Designing a Minibinder against a Putative Nickel-Responsive Regulator

The target is a putative nickel-responsive regulator from Candidatus Bathyarchaeota archaeon.

Target sequence: MSELTVISVSLSHDLLVRFDLFVKNTGYSSRSEAIRMAVRDTLSKFALVKMKQGQIVSTITVIFDRKQHALNSTLMDLRHEYEDSIFGNMHLHVGTGYCVEIFMVRNEYEKVLDFISRVKVLRGIREVEYTVTPIDKSEFER

Starting minibinder sequence: EKKKRLKLKASFDLLGDTESPISKLIIRNIKQAFKFLINFILPESKDKDKKLKFVIKETKNWVEFSFYFNDNSVTLTLRNEYFKEIEIEVKQ

Every structure and every effect on binding described here is computed by a structure prediction model, not measured.

The first mutant changes the starting design, our first parent sequence, with N29A/N72Y. In the binder's first helix, N29 lies against the target's M104. In its fourth strand, the N72 side chain hydrogen-bonds to the backbone of the target's G95. The mutant outperforms the parent in silico, so both swaps are carried forward. A29 still meets M104, while Y72 trades the hydrogen bond for packing against V94 and G95. The likely gain is the broad aromatic ring covering nonpolar surface, though the two swaps are not separated.

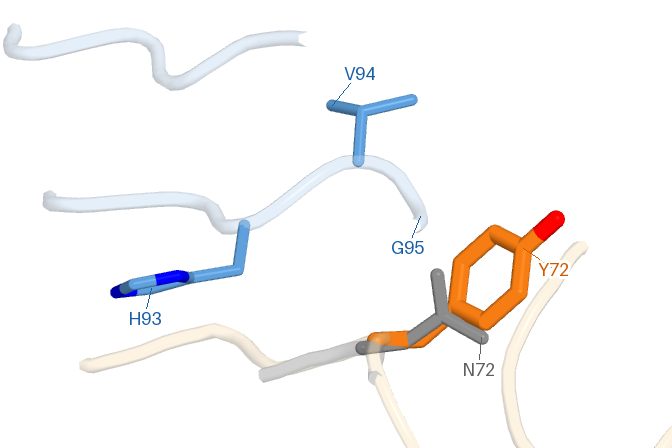
Close-up of N72Y near the target's H93, V94 and G95, with the old side chain in gray, the new one in orange and the target's residues in blue. Each close-up shows one of several predicted models, with close polar atoms joined by dashes; only those that persist from model to model count as bonds in the text.

Next comes R5P/T77S. R5 sits in a loop with no steady target contact, and T77, in strand 4, pairs backbone to backbone with the target's N89. Predicted binding is improved, and both swaps join the parent sequence. S77 keeps the pairing, as expected for a bond that does not use the side chain, and P5 still touches nothing. Elsewhere, the binder's W62 lets go of E83. These contacts do not explain the gain.

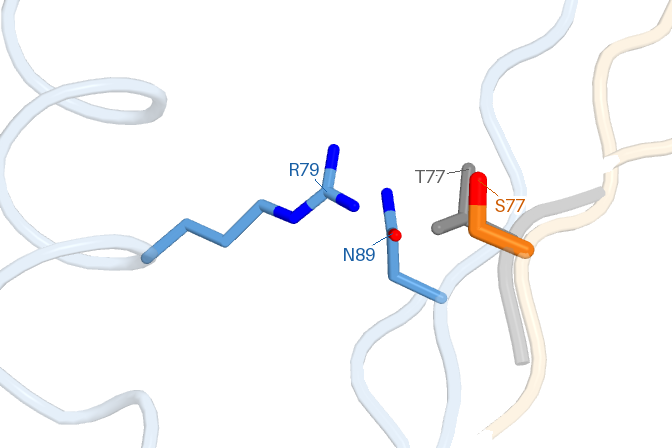
Close-up of T77S, with the target's R79 and N89 drawn.

The following mutant carries P21Y/A29I, both in helix 1. P21 rests on the target's I135, and A29 on M104. It ranks far worse than the parent sequence, which stays as it was. Y21 now meets T133 instead of I135, and I29 reaches both M90 and M104. The binder's A33 gains M90, but L25 loses V57 and F87, and W62 moves from F87 to the target's R79. Perhaps the bulkier side chains disturb how the helix sits; the pair leaves open which swap is to blame.

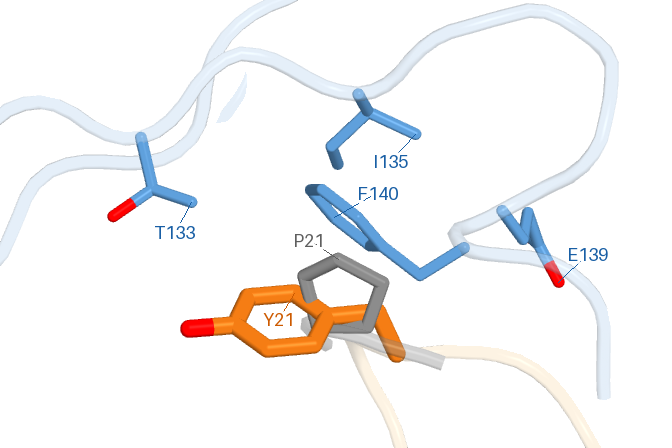
Close-up of P21Y, with the target's T133, I135, E139 and F140 drawn.

Now take L76I/R79M/Y82H. In strand 4, L76 lies against the target's M90, while the R79 side chain hydrogen-bonds to the backbone of E83 and I86. R79 also pairs with F87 through its backbone and packs against it. In the loop beyond, Y82 covers F87 and hydrogen-bonds to R106. The predicted effect is strongly negative, and the parent is kept. The model does not place the three new residues reliably, so their contacts cannot be read. One plausible cause is that methionine, uncharged and without hydrogen-bonding groups in its side chain, cannot replace the arginine's bonds.

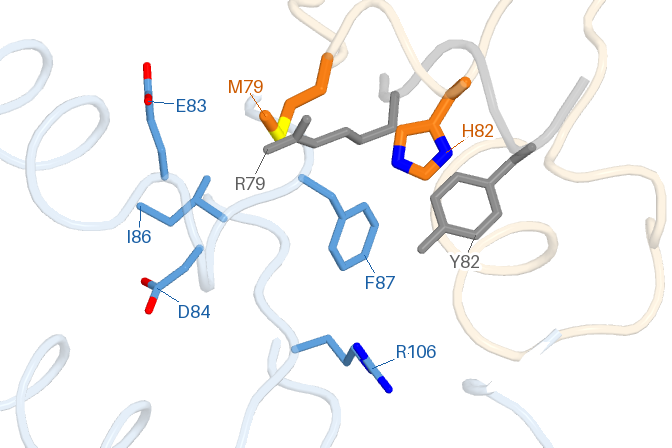
Close-up of R79M and Y82H, with the target's E83, D84, I86, F87 and R106 drawn.

The mutant L25Y/A33L/S73T touches both the helix and strand 4. L25 packs against the target's V57 and F87, A33 makes only marginal contact with M90, and S73 pairs with H93 through its backbone while also lying against it. This mutant is expected to be a much weaker binder, so none of its swaps is kept. Y25 holds V57 and F87 and even adds a hydrogen bond to T133. T73 keeps the pairing but not the packing, and L33 finds no steady partner. Around them, I22 loses V57, W62 leaves F87 for the target's R79, and D71 loses its backbone hydrogen bond to R66, although N61 gains one to E83. An added hydrogen bond evidently does not guarantee a better prediction.

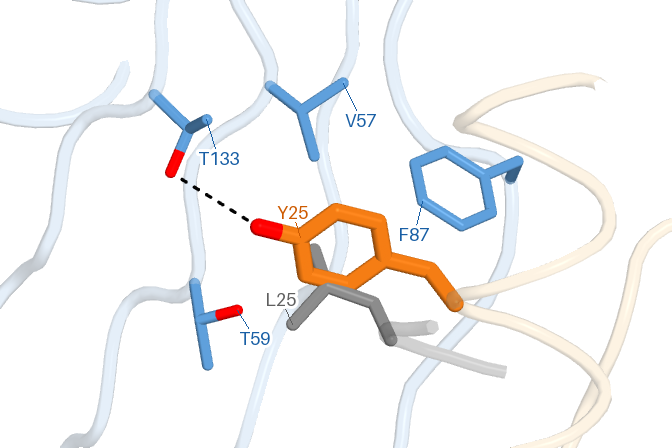
Close-up of L25Y, with the target's V57, T59, F87 and T133 drawn.

F36T is a single swap near the end of helix 1, where F36 lies against the target's L92 and V94. Predicted binding is greatly reduced, and F36 remains in the parent sequence. The position of T36 is too uncertain to assign contacts. Threonine is smaller and more polar than phenylalanine, so it probably covers this greasy patch poorly. Because the swap is alone, the loss belongs to it.

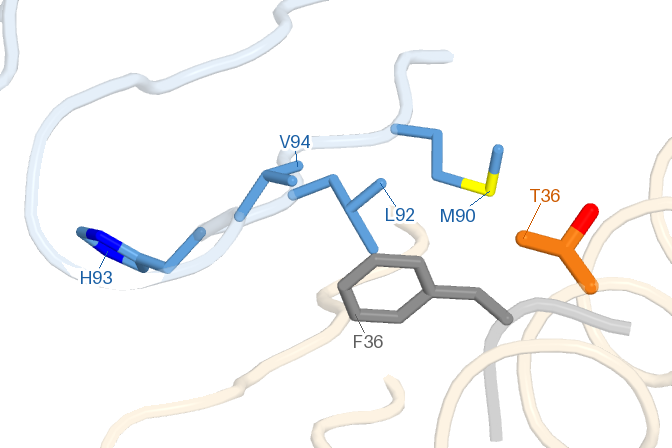
Close-up of F36T, with the target's M90, L92, H93 and V94 drawn.

The mutant I22V/D71I pairs a helix swap with a loop swap. I22 meets the target's V57, F87 and R106. D71 makes a backbone hydrogen bond to R66, pairs with the backbone of G95, and packs against G95 and T96. In silico, the mutant underperforms by a wide margin, and the parent sequence stands. V22 drops V57, and I71 drops the G95 pairing but keeps its other contacts. The binder's R79 also loses its bond to I86, and Y82 its bond to R106, while N61 gains one to E83. Removing a negative charge close to the positive R66 may contribute, but the two swaps are not told apart.

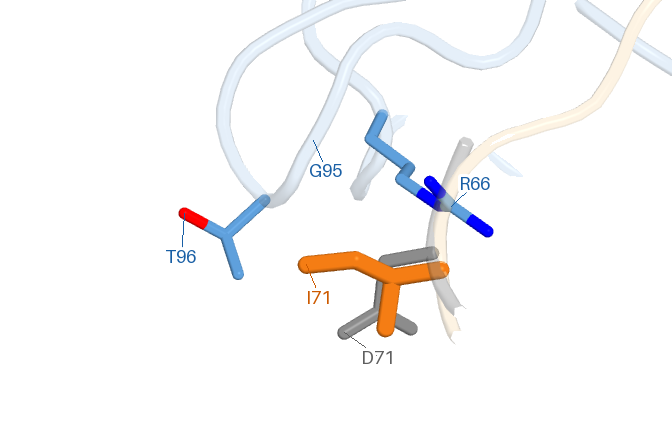
Close-up of D71I, with the target's R66, G95 and T96 drawn.

F65L changes a residue in strand 3 that has no steady contact with the target. The mutant ranks better than the parent sequence, and L65 is carried forward. L65 touches nothing on the target either, and the one recorded change is that I22 loses V57. The contacts give no reason for the improvement. They do warn us against treating that V57 contact as decisive.

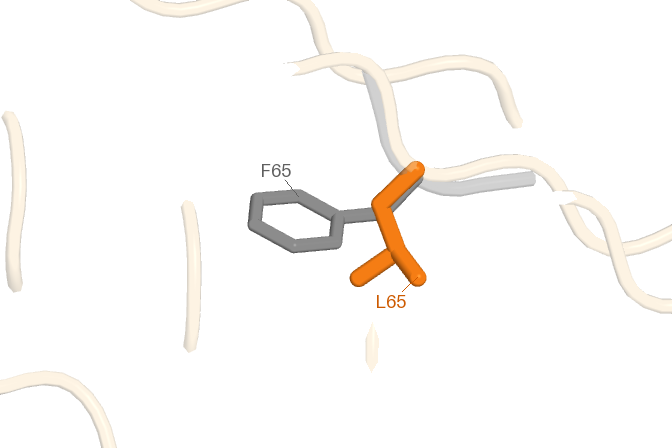
Close-up of F65L, where no target residue is close enough to be drawn.

With W62Y/Y72Q, two aromatic positions change. W62, in strand 3, covers the target's I86 and F87; Y72, in strand 4, covers V94 and G95. The mutant is expected to be a far weaker binder, and both original residues stay. Neither new side chain is placed with confidence. Glutamine is polar and lacks an aromatic ring, so it is probably a poor cover for V94, but the share of each swap is unknown.

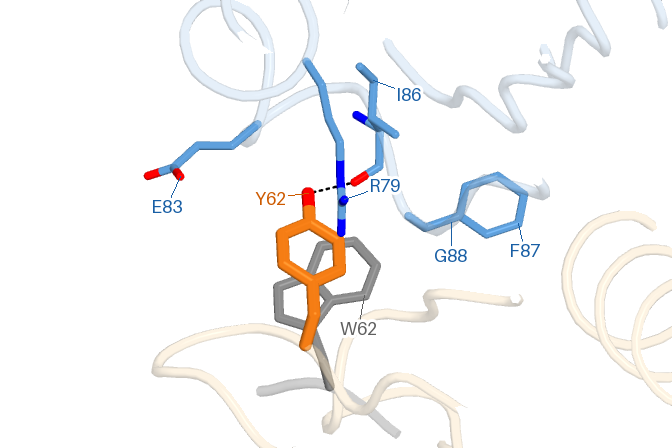
Close-up of W62Y, with the target's R79, E83, I86, F87 and G88 drawn.

Consider P21V/L42N/R79K. P21 rests on the target's I135, L42 has no steady contact, and R79 holds the backbone of E83 and I86 with its side chain besides pairing with and packing on F87. Against the parent sequence, which is retained, this mutant ranks far worse. V21 finds V57, T133 and E139, including a backbone hydrogen bond to E139, and N42 still contacts nothing. K79 keeps the E83 bond and F87 but loses I86. N61 gains a bond to E83, while F36 loses V94. Lysine keeps arginine's charge but has fewer hydrogen-bonding groups, which may explain part of the loss.

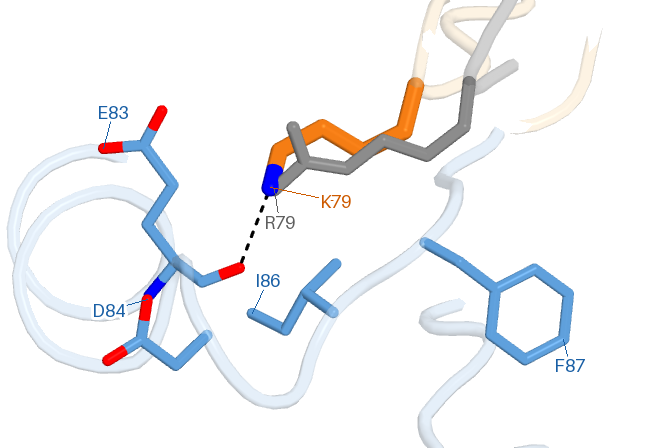
Close-up of R79K, with the target's E83, D84, I86 and F87 drawn.

The mutant L25N/A33I/D71Y revisits three positions. L25 packs against the target's V57 and F87, A33 only grazes M90, and D71 holds R66 and G95 through its backbone while lying against G95 and T96. The predicted effect is strongly negative, and the parent does not change. None of the new residues has a dependable modelled position. As with isoleucine, tyrosine at 71 removes the negative charge near R66, a possible but unisolated cause.

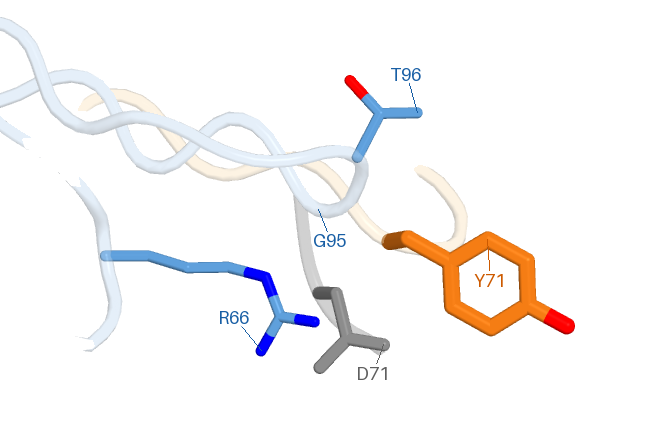
Close-up of D71Y, with the target's R66, G95 and T96 drawn.

S73P/L78M alters strand 4 twice. S73 pairs with the target's H93 and packs against it; L78 makes only slight contact with F87, G88 and M104. Predicted binding is sharply reduced, so the parent sequence keeps S73 and L78. The model is unsure where both replacements sit. Proline is generally ill suited to a paired strand, which makes it the likelier culprit, though not a proven one.

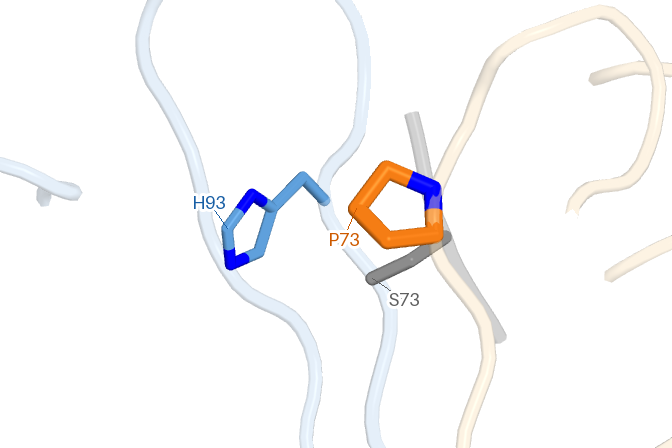
Close-up of S73P, with the target's H93 drawn.

The mutant L25T/Q32L/T75E combines two helix swaps with one in strand 4. L25 meets the target's V57 and F87, Q32 scarcely reaches M90, and T75 pairs with H91 through its backbone. This mutant outperforms the parent sequence in silico, and all three swaps are carried forward. T25 exchanges V57 for M104 and keeps F87, L32 now packs firmly against M90, and E75 preserves the pairing. P21 and I22 also gain V57, and A33 gains M90. A nonpolar leucine probably suits M90 better than a polar glutamine, but the trio shares the credit.

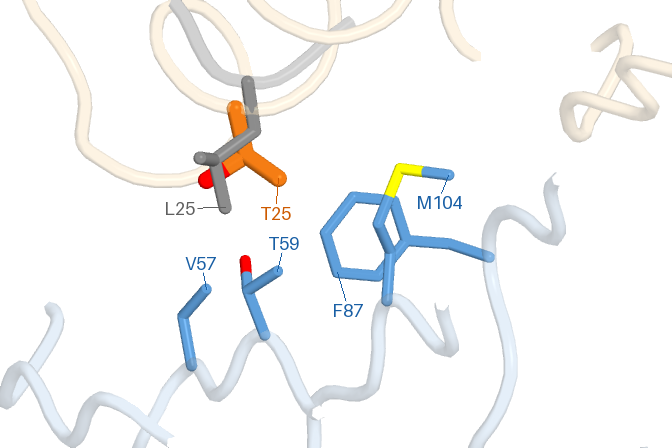
Close-up of L25T, with the target's V57, T59, F87 and M104 drawn.

I22Y stands alone. In the parent sequence, I22 packs against the target's V57, F87, R106 and E139. The mutant ranks far worse, and I22 is kept. Y22 holds only F87 and R106, and A33 loses M90. The larger, more polar tyrosine probably fits this crowded spot badly.

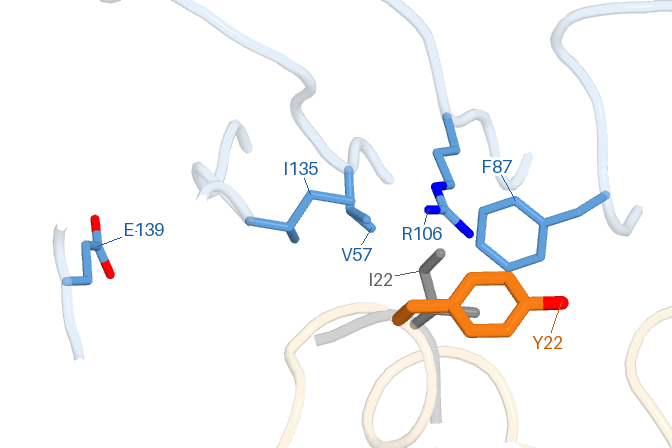
Close-up of I22Y, with the target's V57, F87, R106, I135 and E139 drawn.

In E75K/R79F, E75 pairs with the target's H91 through its backbone, and R79 makes its usual side-chain bonds to the backbone of E83 and I86 as well as pairing with and covering F87. The mutant is expected to be a weaker binder, and the parent remains in place. K75 and F79 both keep their strand pairing, and F79 still covers F87, but the side-chain bonds to E83 and I86 disappear. A33 also loses M90, and Y82 its bond to R106. Phenylalanine has no polar group to replace those of arginine, a likely part of the cost.

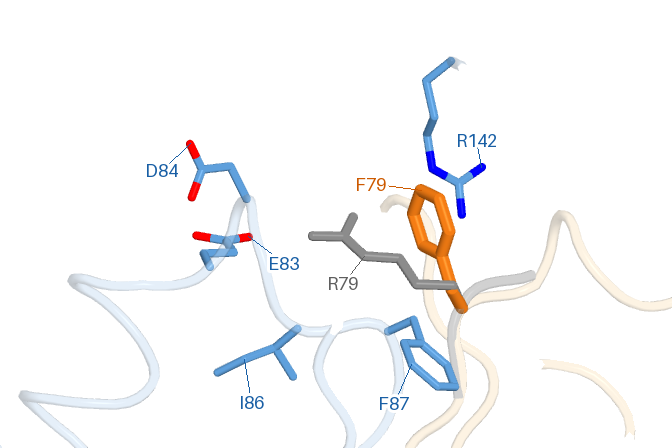
Close-up of R79F, with the target's E83, D84, I86, F87 and R142 drawn.

S73G/L76N changes two more strand 4 residues: S73 pairs with the target's H93, and L76 lies against M90. Predicted binding is greatly reduced, and neither swap enters the parent sequence. Both direct contacts survive. E75 even gains a hydrogen bond to H93 and packing against it, and W62 gains the target's R79. Yet I22 loses V57, A33 loses M90, and D71 loses its bond to R66. Polar asparagine may suit M90 less well than leucine, but the contacts do not settle the matter.

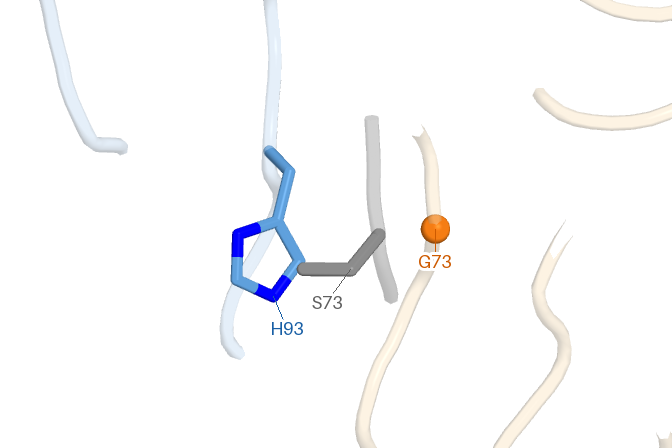
Close-up of S73G, with the target's H93 drawn.

For Y72I/Y82W, recall that Y72 covers the target's V94 and G95, while Y82 covers F87 and hydrogen-bonds to R106. The mutant underperforms the parent sequence, which is retained. I72 only skims H93, V94 and G95. W82 packs against R106 but loses both the hydrogen bond and F87. The binder's E81 gains a salt bridge with R106, while A33 loses M90, F36 loses V94, and D71 loses its pairing with G95. Isoleucine lacks the tyrosine's broad ring, a plausible reason for the thinner cover at 72.

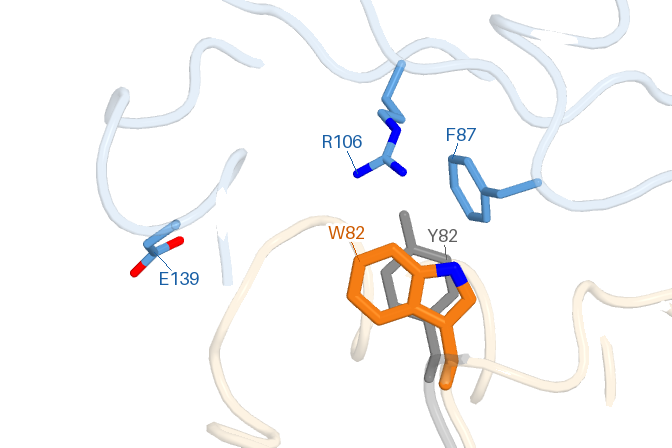
Close-up of Y82W, with the target's F87, R106 and E139 drawn.

A33E is a single helix swap at a residue that packs against the target's M90. Predicted binding is essentially unchanged, and the parent sequence keeps A33. E33 has only a faint contact with M90, and V74 loses its own. The position seems tolerant, perhaps because its small alanine contributes little to begin with.

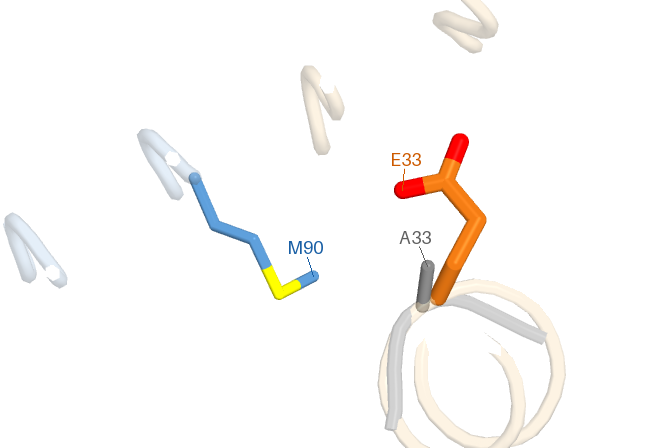
Close-up of A33E, with the target's M90 drawn.

The mutant S20V/L32G/Y72R spans a loop, the helix and strand 4. S20 lightly touches the target's E139, L32 packs against M90, and Y72 covers V94 and G95. It ranks far worse, and the parent is left intact. The modelled pose shifts: V20 and G32 have no steady contact, R72 only brushes H93 and V94, and P21 loses V57, T133 and I135. New contacts from N61 and the binder's R79 to E83, and from W62 to the target's R79, do not make up for this. Glycine has no side chain with which to cover M90, a probable contributor.

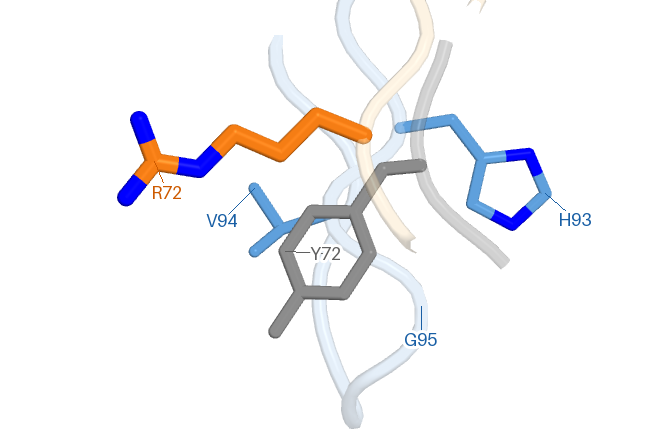
Close-up of Y72R, with the target's H93, V94 and G95 drawn.

The overall best is therefore the parent sequence that took up L25T/Q32L/T75E, with R5P, N29A, F65L, N72Y and T77S already in place. It is predicted to be a far stronger binder than the starting design.

Best minibinder sequence: EKKKPLKLKASFDLLGDTESPISKTIIRAIKLAFKFLINFILPESKDKDKKLKFVIKETKNWVELSFYFNDYSVELSLRNEYFKEIEIEVKQ

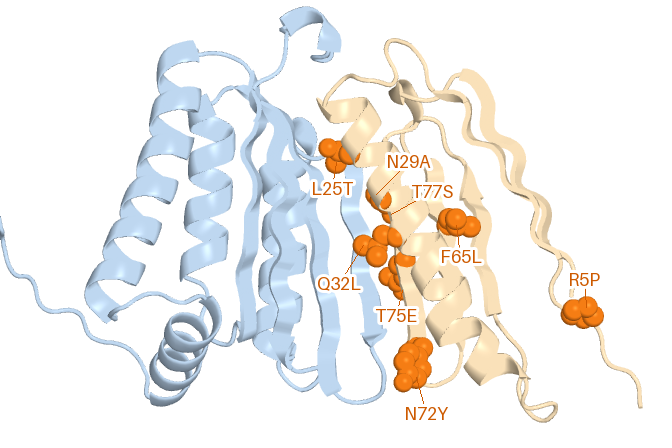
The whole final complex, with the target in pale blue, the binder in pale orange and the side chains that differ from the start as orange spheres.

What does this target want from a binder? The predictions favor a helix with a nonpolar face and an edge strand that pairs with the target's F87 to G95 stretch. On the helix, the clearest needs are isoleucine at 22 and phenylalanine at 36, since I22Y and F36T each fail alone. Leucine at 32 suits M90, and small alanine at 29 suits M104, though both rest on combined swaps. Threonine at 25 belongs to a winning trio, while tyrosine and asparagine there appear only in losing groups. Proline at 21 is best kept, with similar doubt. Position 33 tolerates even a glutamate.

On the strand, R79 needs both its charge and its hydrogen-bonding side chain: methionine, lysine and phenylalanine all accompany losses. Y72 offers a broad ring to V94 and G95, and glutamine, isoleucine and arginine all come with worse predictions. The predictions also favor keeping W62, D71, S73, L76 and Y82, although no swap at these positions was tested alone. Avoid proline in the paired strand, polar or undersized replacements on the greasy patches, and the assumption that one new contact will repay several lost ones. Finally, F65L improves the prediction without touching the target, a reminder that contacts do not tell the whole story.